The target is the Legionella UPF0235 protein NCTC12000_02916: MWFKIIHPHVEIAIYAKPNAKKTKLMAISDDRLHIALHAKPQEGEANNELLFFISQFFKIPKTQIELIKGKSSRHKLIRLPLSESVFCFLNNPKI

The starting binder is a nanobody, numbered sequentially along its chain: QVQLVESGGGLVQTGDSLRLSCAASGRILSRSENGWFRQAPGKERELVAAISRSGRSTYYADFAKGRFTISRDNAKNMLYLRMSSLKPEDTAVYYCAAWRVSGSDSPNGIREYWGQGTQVTVSS

The predicted pose of the binder on its target:
């Protein structure tokens, strides 16, 4: 399962693909969200682009989103509040 | 000062139905995410069901799907959990909770409110 609810947060597993032409949610698999990132593969740039994308996607302040694993890996784990937009996505995930 | 108070728990038989109620002081339920949690002896507290701030989206744990229904009455400031087809495995203390993303002053960015819990015991 690509998400785990650990109240009052949710943890989301991500496969990140840097060097994309456009940042977007590409696919949802059993174990990960696949996200293309319009950023260089350098750790700081890709991670910043990811957190910004998640912030806009779920309408949650970037400061409330934490990269808890995978700072230098394509396999990342983020933590964010279990809020309205997150509930909507968990209940009916669509690209 | 916000308080959440659960009621409606008790001792019931396998197969029975039961409705839990959660009364809130203030308007916290309509302005936050809400949920029911349970904790059985020796186990971690777990999410049973949740309802989004707008009320448009609900989430159910796998064990609750098809048997439990969360609902909210904003006018009465009440949250409910209707439980049907109860099993001994549903025996636990049930908690009402509300949470929302707070302003920048919160250390973790989320404000939480919890009730004290109501016991549900399902006998075979």
């Amino acid at each position: 399962m690509w998400f785990k609810i650990i109240h009052p947060h949710v943890e989301i597993a991500i496969y990140a693909k840097p060097n994309a032409k456009k940042t977007k949610l590409m696919a949802i698999s059993d174990d990960r969200l696949h996200i293309a990132l319009h950023a260089k593969p350098q750790e700081g740039e890709a991670n910043n682009e990811l957190l910004f994308f998640i912030s806009q996607f779920f309408k949650i302040p970037k400061t409330q989103i934490e990269l808890i694993k995978g700072k230098s890996s394509r396999h990342k784990l983020i933590r964010l509040p279990l809020s309205e937009s997150v509930f909507c996505f968990l209940n009916n995930p669509k690209i | 000062q916000v308080q959440l108070v659960e009621s409606g728990g008790g001792l019931v038989q396998t197969g029975d139905s039961l409705r839990l109620s959660c009364a809130a002081s203030g308007r916290i339920l309509s302005r936050s995410e809400n949920g029911w949690f349970r904790q059985a002896p020796g186990k971690e507290r777990e999410l049973v069901a949740a309802i989004s701030r707008s009320g448009r989206s609900t989430y159910y744990a796998d064990f609750a799907k098809g048997r439990f229904t969360i609902s909210r009455d904003n006018a009465k400031n009440m949250l409910y959990l209707r439980m049907s087809s109860l099993k001994p495995e549903d025996t636990a203390v049930y908690y009402c909770a509300a949470w929302r993303v707070s302003g920048s002053d919160s250390p973790n960015g989320i404000r939480e409110y919890w009730g004290q819990g109501t016991q549900v015991t399902v006998s075979s």

All structures and binding effects here are predictions from computer-built interfaces, and none has been measured.

Is the predicted effect of Ser54Asn/Ser57Asp on affinity positive, negative or null? Negative. Both changes sit in the binder's CDR2, facing a target helix. Asn54 keeps serine's hydrogen bonds to the target's Glu84, but Asp57 touches only Cys88, where serine also lay against Phe87. The binder's Ser52 loses its own bond to Glu84 too. A new negative charge near an acidic, partly hydrophobic surface may be the trouble, though the two changes can't be separated. The starting design remains the template, the best design so far, on which each variant is built.

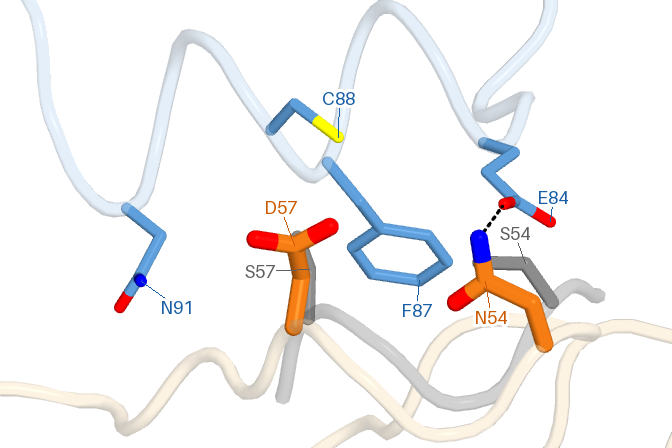
Ser54Asn/Ser57Asp beside the target's Glu84, Phe87, Cys88 and Asn91, with old side chains in gray, new ones in orange and target residues in blue. Only one of the repeated predictions is pictured each time, with dashes for its possible hydrogen bonds; the description keeps to bonds found in a majority of the models.

Might the Thr58Lys variant be expected to bind more poorly? No; binding should be similar. This CDR2 threonine only grazes the target's Asn91. With lysine, the position makes a hydrogen bond to Asn91, but through its backbone, so the long, charged side chain seems to add little. The template keeps its threonine.

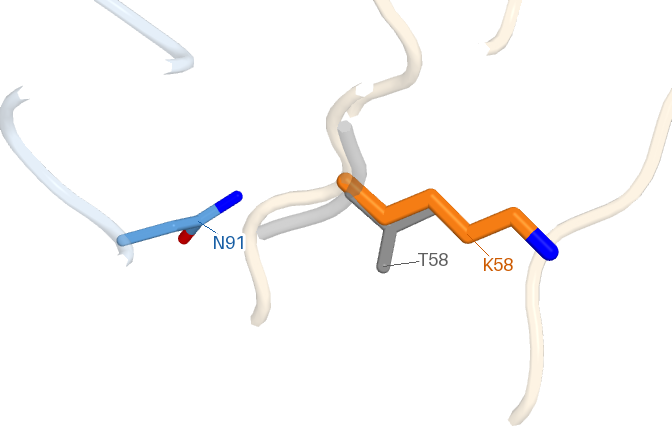
Thr58Lys next to the target's Asn91.

Does Ala50Asp/Tyr59Phe raise predicted binding? It doesn't; it lowers it sharply. In the template, both CDR2 residues rest on the target's Phe87, and Tyr59 also covers Phe3 and Ile5 on a strand. The variant has no reliable binding pose. Pressing a charged aspartate against an aromatic ring looks more costly than removing tyrosine's hydroxyl, but that is an inference from chemistry, since neither change is tried alone.

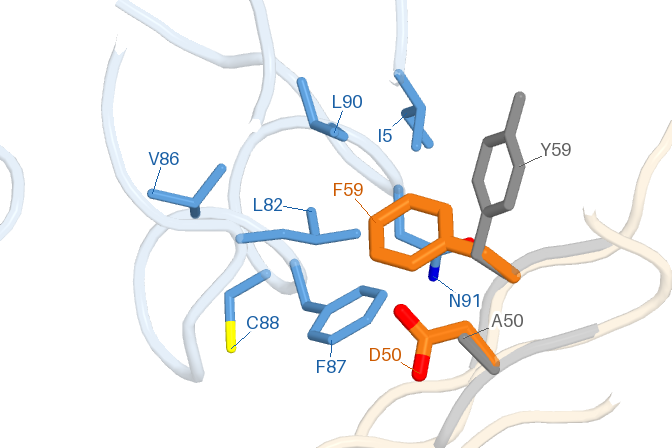
Ala50Asp/Tyr59Phe laid onto the template's pose, near target residues including Ile5, Leu82 and Phe87.

If Glu33Ala were made, would you expect a stronger or weaker binder? Neither; it should be comparable. Glu33, in CDR1, lies against the target's Ser83, Glu84 and Phe87 and hydrogen-bonds to the backbone of Glu84, at the price of bringing two negative charges together. Alanine removes the repulsion but makes no lasting contact. Elsewhere in the binder, Ser57 and Val101 gain contacts, while Ser52 lets go of Glu84 and Trp99 of Phe87. Gains and losses plausibly cancel, and the change is not kept.

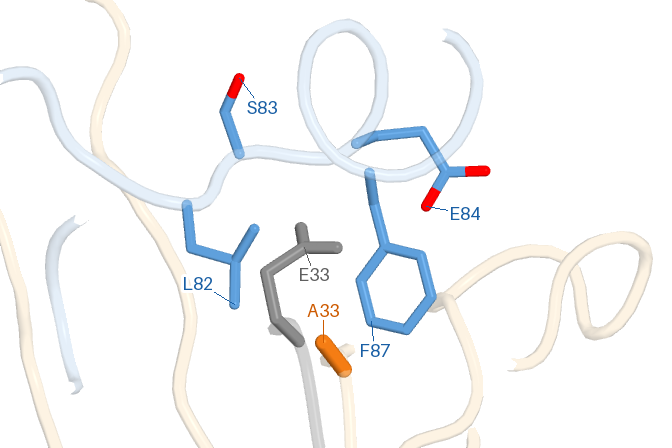
Glu33Ala facing the target's Leu82, Ser83, Glu84 and Phe87.

Is Glu33Ser predicted to strengthen or weaken binding? Neither; it stays about the same. Serine reaches the target's Phe87 but gives up glutamate's other contacts, and the surrounding binder residues shift just as they do with alanine. Shedding the charge apparently isn't enough when the replacement covers so little surface. The template is unchanged.

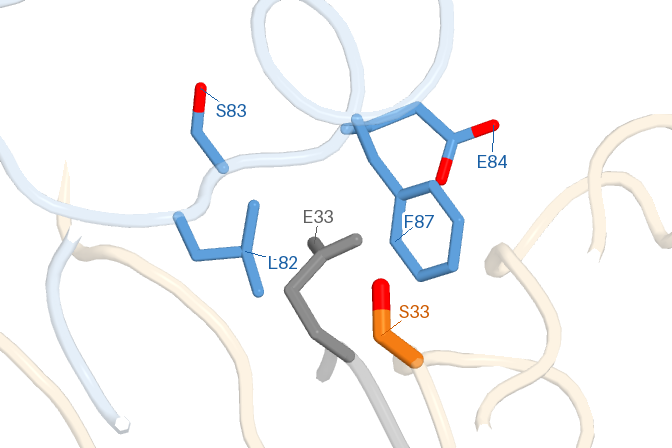
Glu33Ser with the target's Leu82, Ser83, Glu84 and Phe87.

Would Asn108Leu/Glu112Arg strengthen the binder's modelled grip? No, it weakens it greatly. In the template's CDR3, Asn108 hardly meets the target's His9, whereas Glu112 hydrogen-bonds to His7 and leans on Pro8. The variant finds no convincing pose. Arginine reverses the charge and cannot accept a hydrogen bond as glutamate does, which makes it the likelier culprit, although leucine may share the blame.

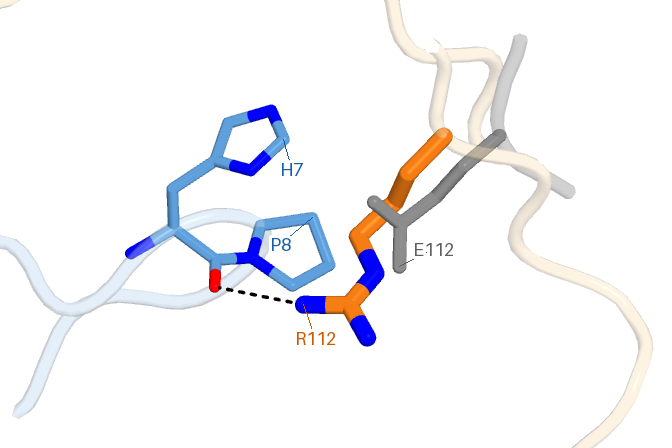
Glu112Arg beside the target's His7 and Pro8.

Is the computed effect of Ser52Glu on affinity positive, negative or null? Strongly negative. The small CDR2 serine tucks against the target's Glu84 and Phe87 and hydrogen-bonds to Glu84. With glutamate, the model can't place the binder with confidence. The longer side chain probably lacks room against the helix, and facing another acid would make matters worse.

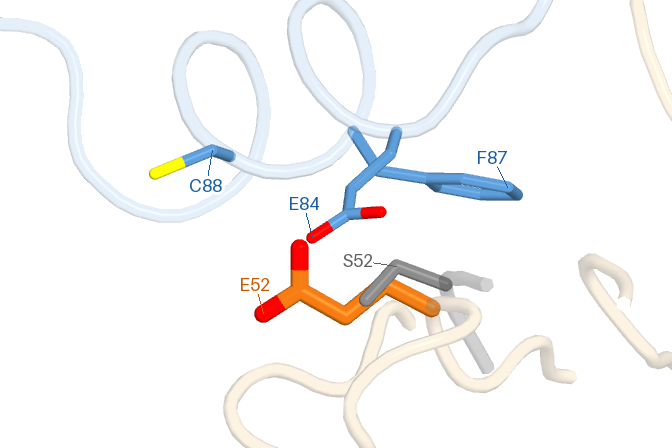
Ser52Glu near the target's Glu84, Phe87 and Cys88.

Might Glu33Ser/Trp99Lys be expected to bind more poorly? Yes, much more poorly, and no dependable pose emerges. Trp99, in CDR3, normally spans the target's His7, Pro8, Leu82 and Phe87 and donates a hydrogen bond to the backbone of Leu82. Because Glu33Ser alone makes little difference, suspicion falls on the lysine, a thin, charged chain that seems a poor substitute for a broad ring.

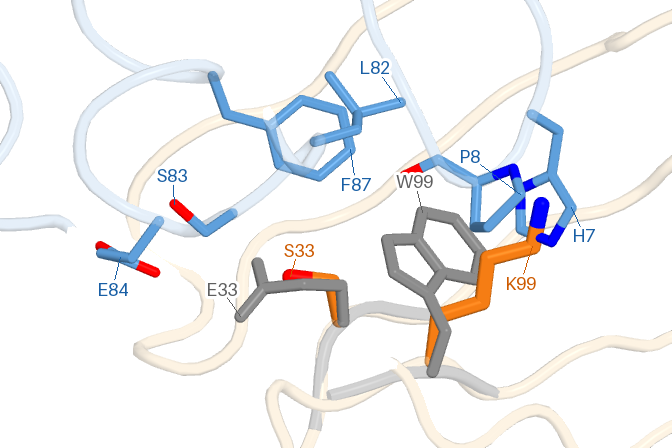
Glu33Ser/Trp99Lys laid onto the template's pose, with the target's His7, Pro8, Leu82, Ser83, Glu84 and Phe87.

Does Trp99Arg raise predicted binding? It doesn't; binding falls steeply, and the pose again becomes uncertain. This time the change at 99 stands alone. Arginine has a flat end and can donate hydrogen bonds, yet it fails to stand in for tryptophan. Taken with lysine, this suggests that the largely nonpolar site between the target's Pro8 and Leu82 needs a broad, uncharged surface.

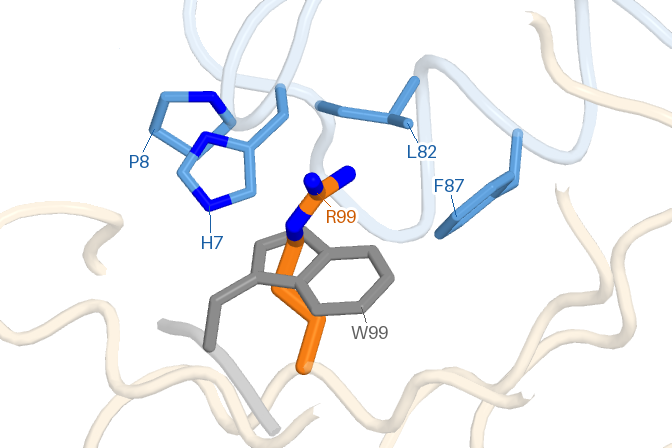
Trp99Arg among the target's His7, Pro8, Leu82 and Phe87.

If Ser52Asn/Gly109Ala were made, would you expect a stronger or weaker binder? Weaker. The template's Ser52 fits against the target's Glu84 and Phe87, while Gly109 in CDR3 merely brushes Gln64. The variant has no trustworthy pose to inspect. Asparagine is neutral but larger than serine, so crowding is possible, as with glutamate. Replacing glycine could also restrict how CDR3 bends, and either change may be responsible.

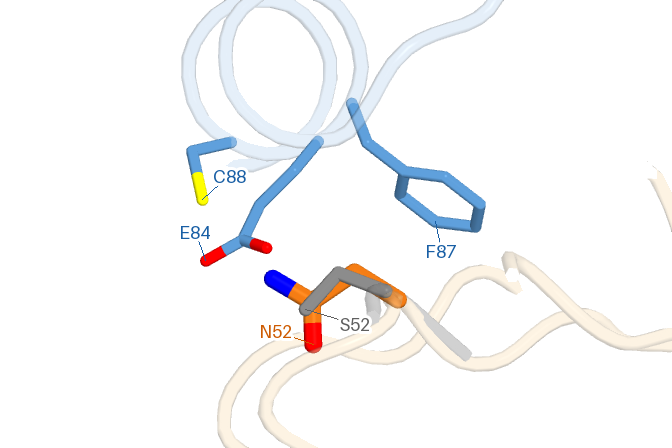
Ser52Asn close to the target's Glu84, Phe87 and Cys88.

Is Tyr59Arg predicted to strengthen or weaken binding? It is predicted to weaken it. The CDR2 tyrosine bridges the target's Phe3, Ile5 and Phe87, a hydrophobic patch that joins strand to helix. With arginine, the binder no longer settles into a clear position. A flexible, charged side chain is presumably a worse cover for this patch than an aromatic ring.

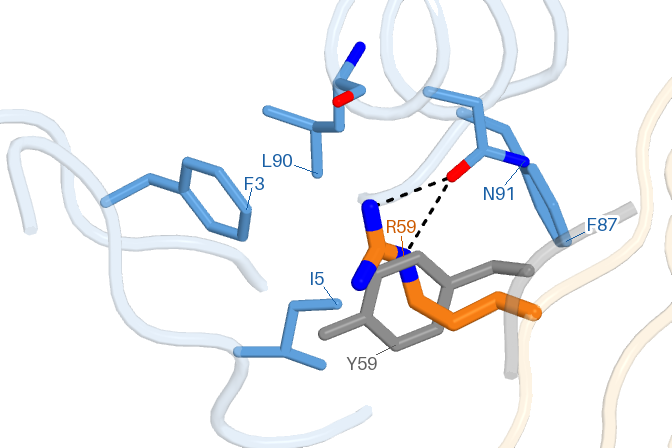
Tyr59Arg with target residues including Phe3, Ile5 and Phe87.

Would Ser54Thr strengthen the modelled grip? No, binding stays roughly where it was. Threonine preserves both the backbone and side-chain hydrogen bonds from this CDR2 position to the target's Glu84, and adds a little packing against it. The extra methyl group seems to be tolerated without being useful, so Ser54 stays in the template.

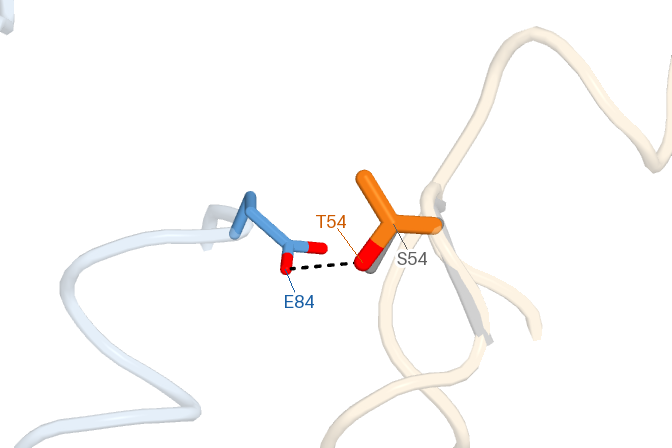
Ser54Thr beside the target's Glu84.

Is the predicted effect of Glu33Asp/Glu112Phe positive, negative or null? Negative, with the pose left in doubt. Aspartate in CDR1 keeps a negative charge near the target's Glu84, with less reach for the contacts glutamate made. Phenylalanine in CDR3 cannot reproduce the hydrogen bond from Glu112 to the target's His7. Either could hurt, though both variants that replace Glu112 fare worse than the template.

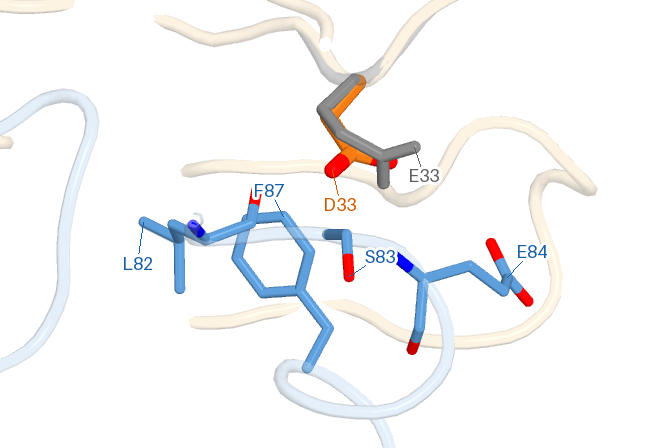
Glu33Asp laid onto the template's pose, by the target's Leu82, Ser83, Glu84 and Phe87.

Might Glu33Ile be expected to bind more poorly? No; it should bind better. Isoleucine gives up glutamate's hydrogen bond but removes the repulsion with the target's Glu84 while still lying against Ser83 and Phe87. That pairing of no charge with moderate hydrophobic bulk is probably what alanine and serine lack. The binder's Arg53, Ser57 and Val101 gain contacts with the target's Glu84, Asn91 and Ser83, respectively, although Ser52 releases Glu84 and Tyr59 slips off Phe3. This variant becomes the template.

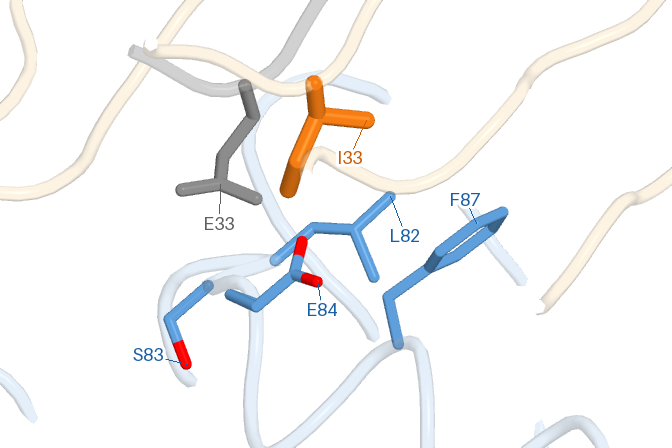
Glu33Ile against the target's Leu82, Ser83, Glu84 and Phe87.

Does Pro107Ser/Asn108Phe raise predicted binding? It does. Neither CDR3 position makes a lasting contact in the template, and Ser107 still makes none. Phe108, however, lies across the target's Pro61, Gln64 and Pro81, where proline rings offer good partners for an aromatic face. The binder's Ser57 also reaches Cys88. The gain comes despite lost hydrogen bonds from the binder's Ser54 side chain to Glu84, and from the backbones of Ser104 and Asp105 to Gln64 and Thr63. Phenylalanine is the natural explanation, but removing proline may help the loop put it there. Both changes join Ile33 in the template.

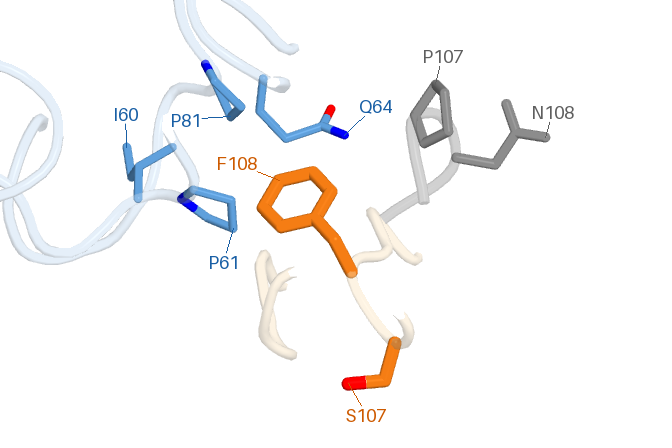
Pro107Ser/Asn108Phe near the target's Ile60, Pro61, Gln64 and Pro81, with the old binder laid onto the new pose.

If Ser52Lys were made, would you expect a stronger or weaker binder? Much weaker. Lysine keeps serine's contact with the target's Phe87 and adds Cys88, and the binder's Ser57 gains a hydrogen bond to Asn91. But the binder's Ile33 and Ser57 both come off Phe87, and Ser54 loses its backbone bond to Glu84. Lysine forms no salt bridge with that glutamate. Acidic, neutral and basic replacements at 52 have now all appeared in poorer variants, which points to size as the shared problem.

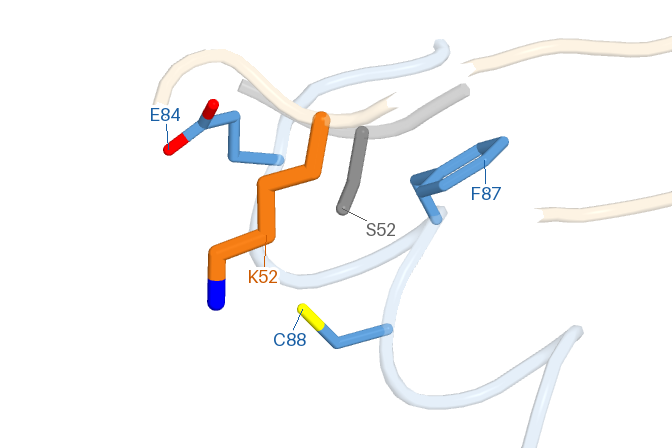
Ser52Lys beside the target's Glu84, Phe87 and Cys88.

Is Ile33Tyr predicted to strengthen or weaken binding? It is predicted to weaken it considerably. In the current template, isoleucine rests on the target's Ser83, Glu84 and Phe87. Tyrosine looks well connected, touching Leu82, Ser83 and Phe87 and making hydrogen bonds with Glu84 and the backbone of Leu82. Yet the binder's Trp99 loses its own bond to that backbone, Ser54 loses its bond to Glu84, and Ser57 leaves Cys88. The large ring seems to win its contacts at its neighbors' expense, so isoleucine stays.

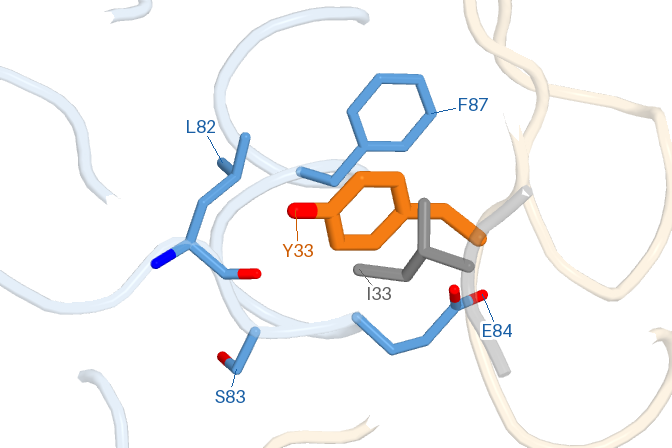
Ile33Tyr with the target's Leu82, Ser83, Glu84 and Phe87.

Would Ser54Ala/Tyr59Lys strengthen the modelled grip? No, it weakens it severely. Ala54 keeps the backbone hydrogen bond to the target's Glu84, the only contact serine makes in this template. Lys59 touches Phe3 and Phe87, as tyrosine does here, but misses Ile5, and the binder's Ser57 loses Cys88. These modest shifts don't fully explain so large a drop. A charge on the hydrophobic patch is the likelier cause, in keeping with Tyr59Arg, though alanine isn't tested alone.

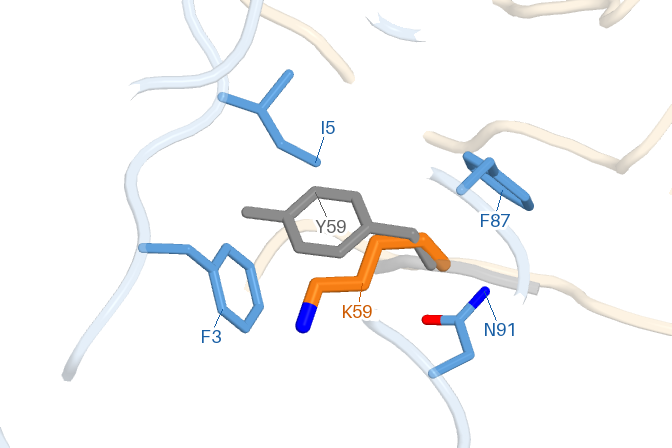
Tyr59Lys by the target's Phe3, Ile5, Phe87 and Asn91.

The best design overall carries Glu33Ile/Pro107Ser/Asn108Phe. It is predicted to bind far better than the starting nanobody, and its interface is modelled with confidence.

Its sequence is: QVQLVESGGGLVQTGDSLRLSCAASGRILSRSINGWFRQAPGKERELVAAISRSGRSTYYADFAKGRFTISRDNAKNMLYLRMSSLKPEDTAVYYCAAWRVSGSDSSFGIREYWGQGTQVTVSS

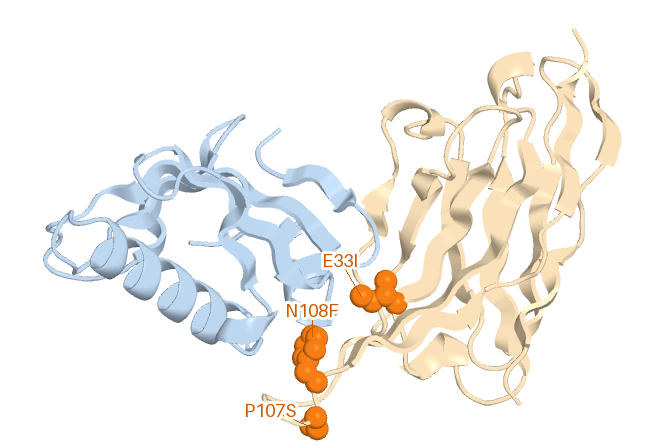
The final complex, with the target in pale blue, the binder in pale orange and the side chains that differ from the start as orange spheres.

For this target, the predictions favor a close, mostly uncharged fit around its Phe87, supplied by the binder's Ile33, Ala50, Ser52, Ser57 and Tyr59. Position 33 does best with a medium-sized hydrophobic side chain, since small ones gain nothing and tyrosine seems too large. Position 52 should stay small, and 59 aromatic, covering the target's Phe3 and Ile5. The target's Glu84 is held by backbone hydrogen bonds from the binder's Arg53 and Ser54.

In CDR3, the predictions favor tryptophan at 99 against the target's His7 and Leu82, and Phe108, introduced together with Ser107, over the target's Pro61, Gln64 and Pro81. The binder's Val101 and Ile110 add nonpolar contact with Pro81. Glu112 is worth keeping for its hydrogen bond to the target's His7, and the framework residues Phe37, Leu47 and Trp114 complete the cover over Ile5 and His7.

The changes to avoid, by these predictions, are positive charges in place of the rings at 59 and 99, bulk at 52, and probably new acids facing the target's Glu84 and Phe87. An added contact is no guarantee of better predicted binding, especially when it displaces those its neighbors already make.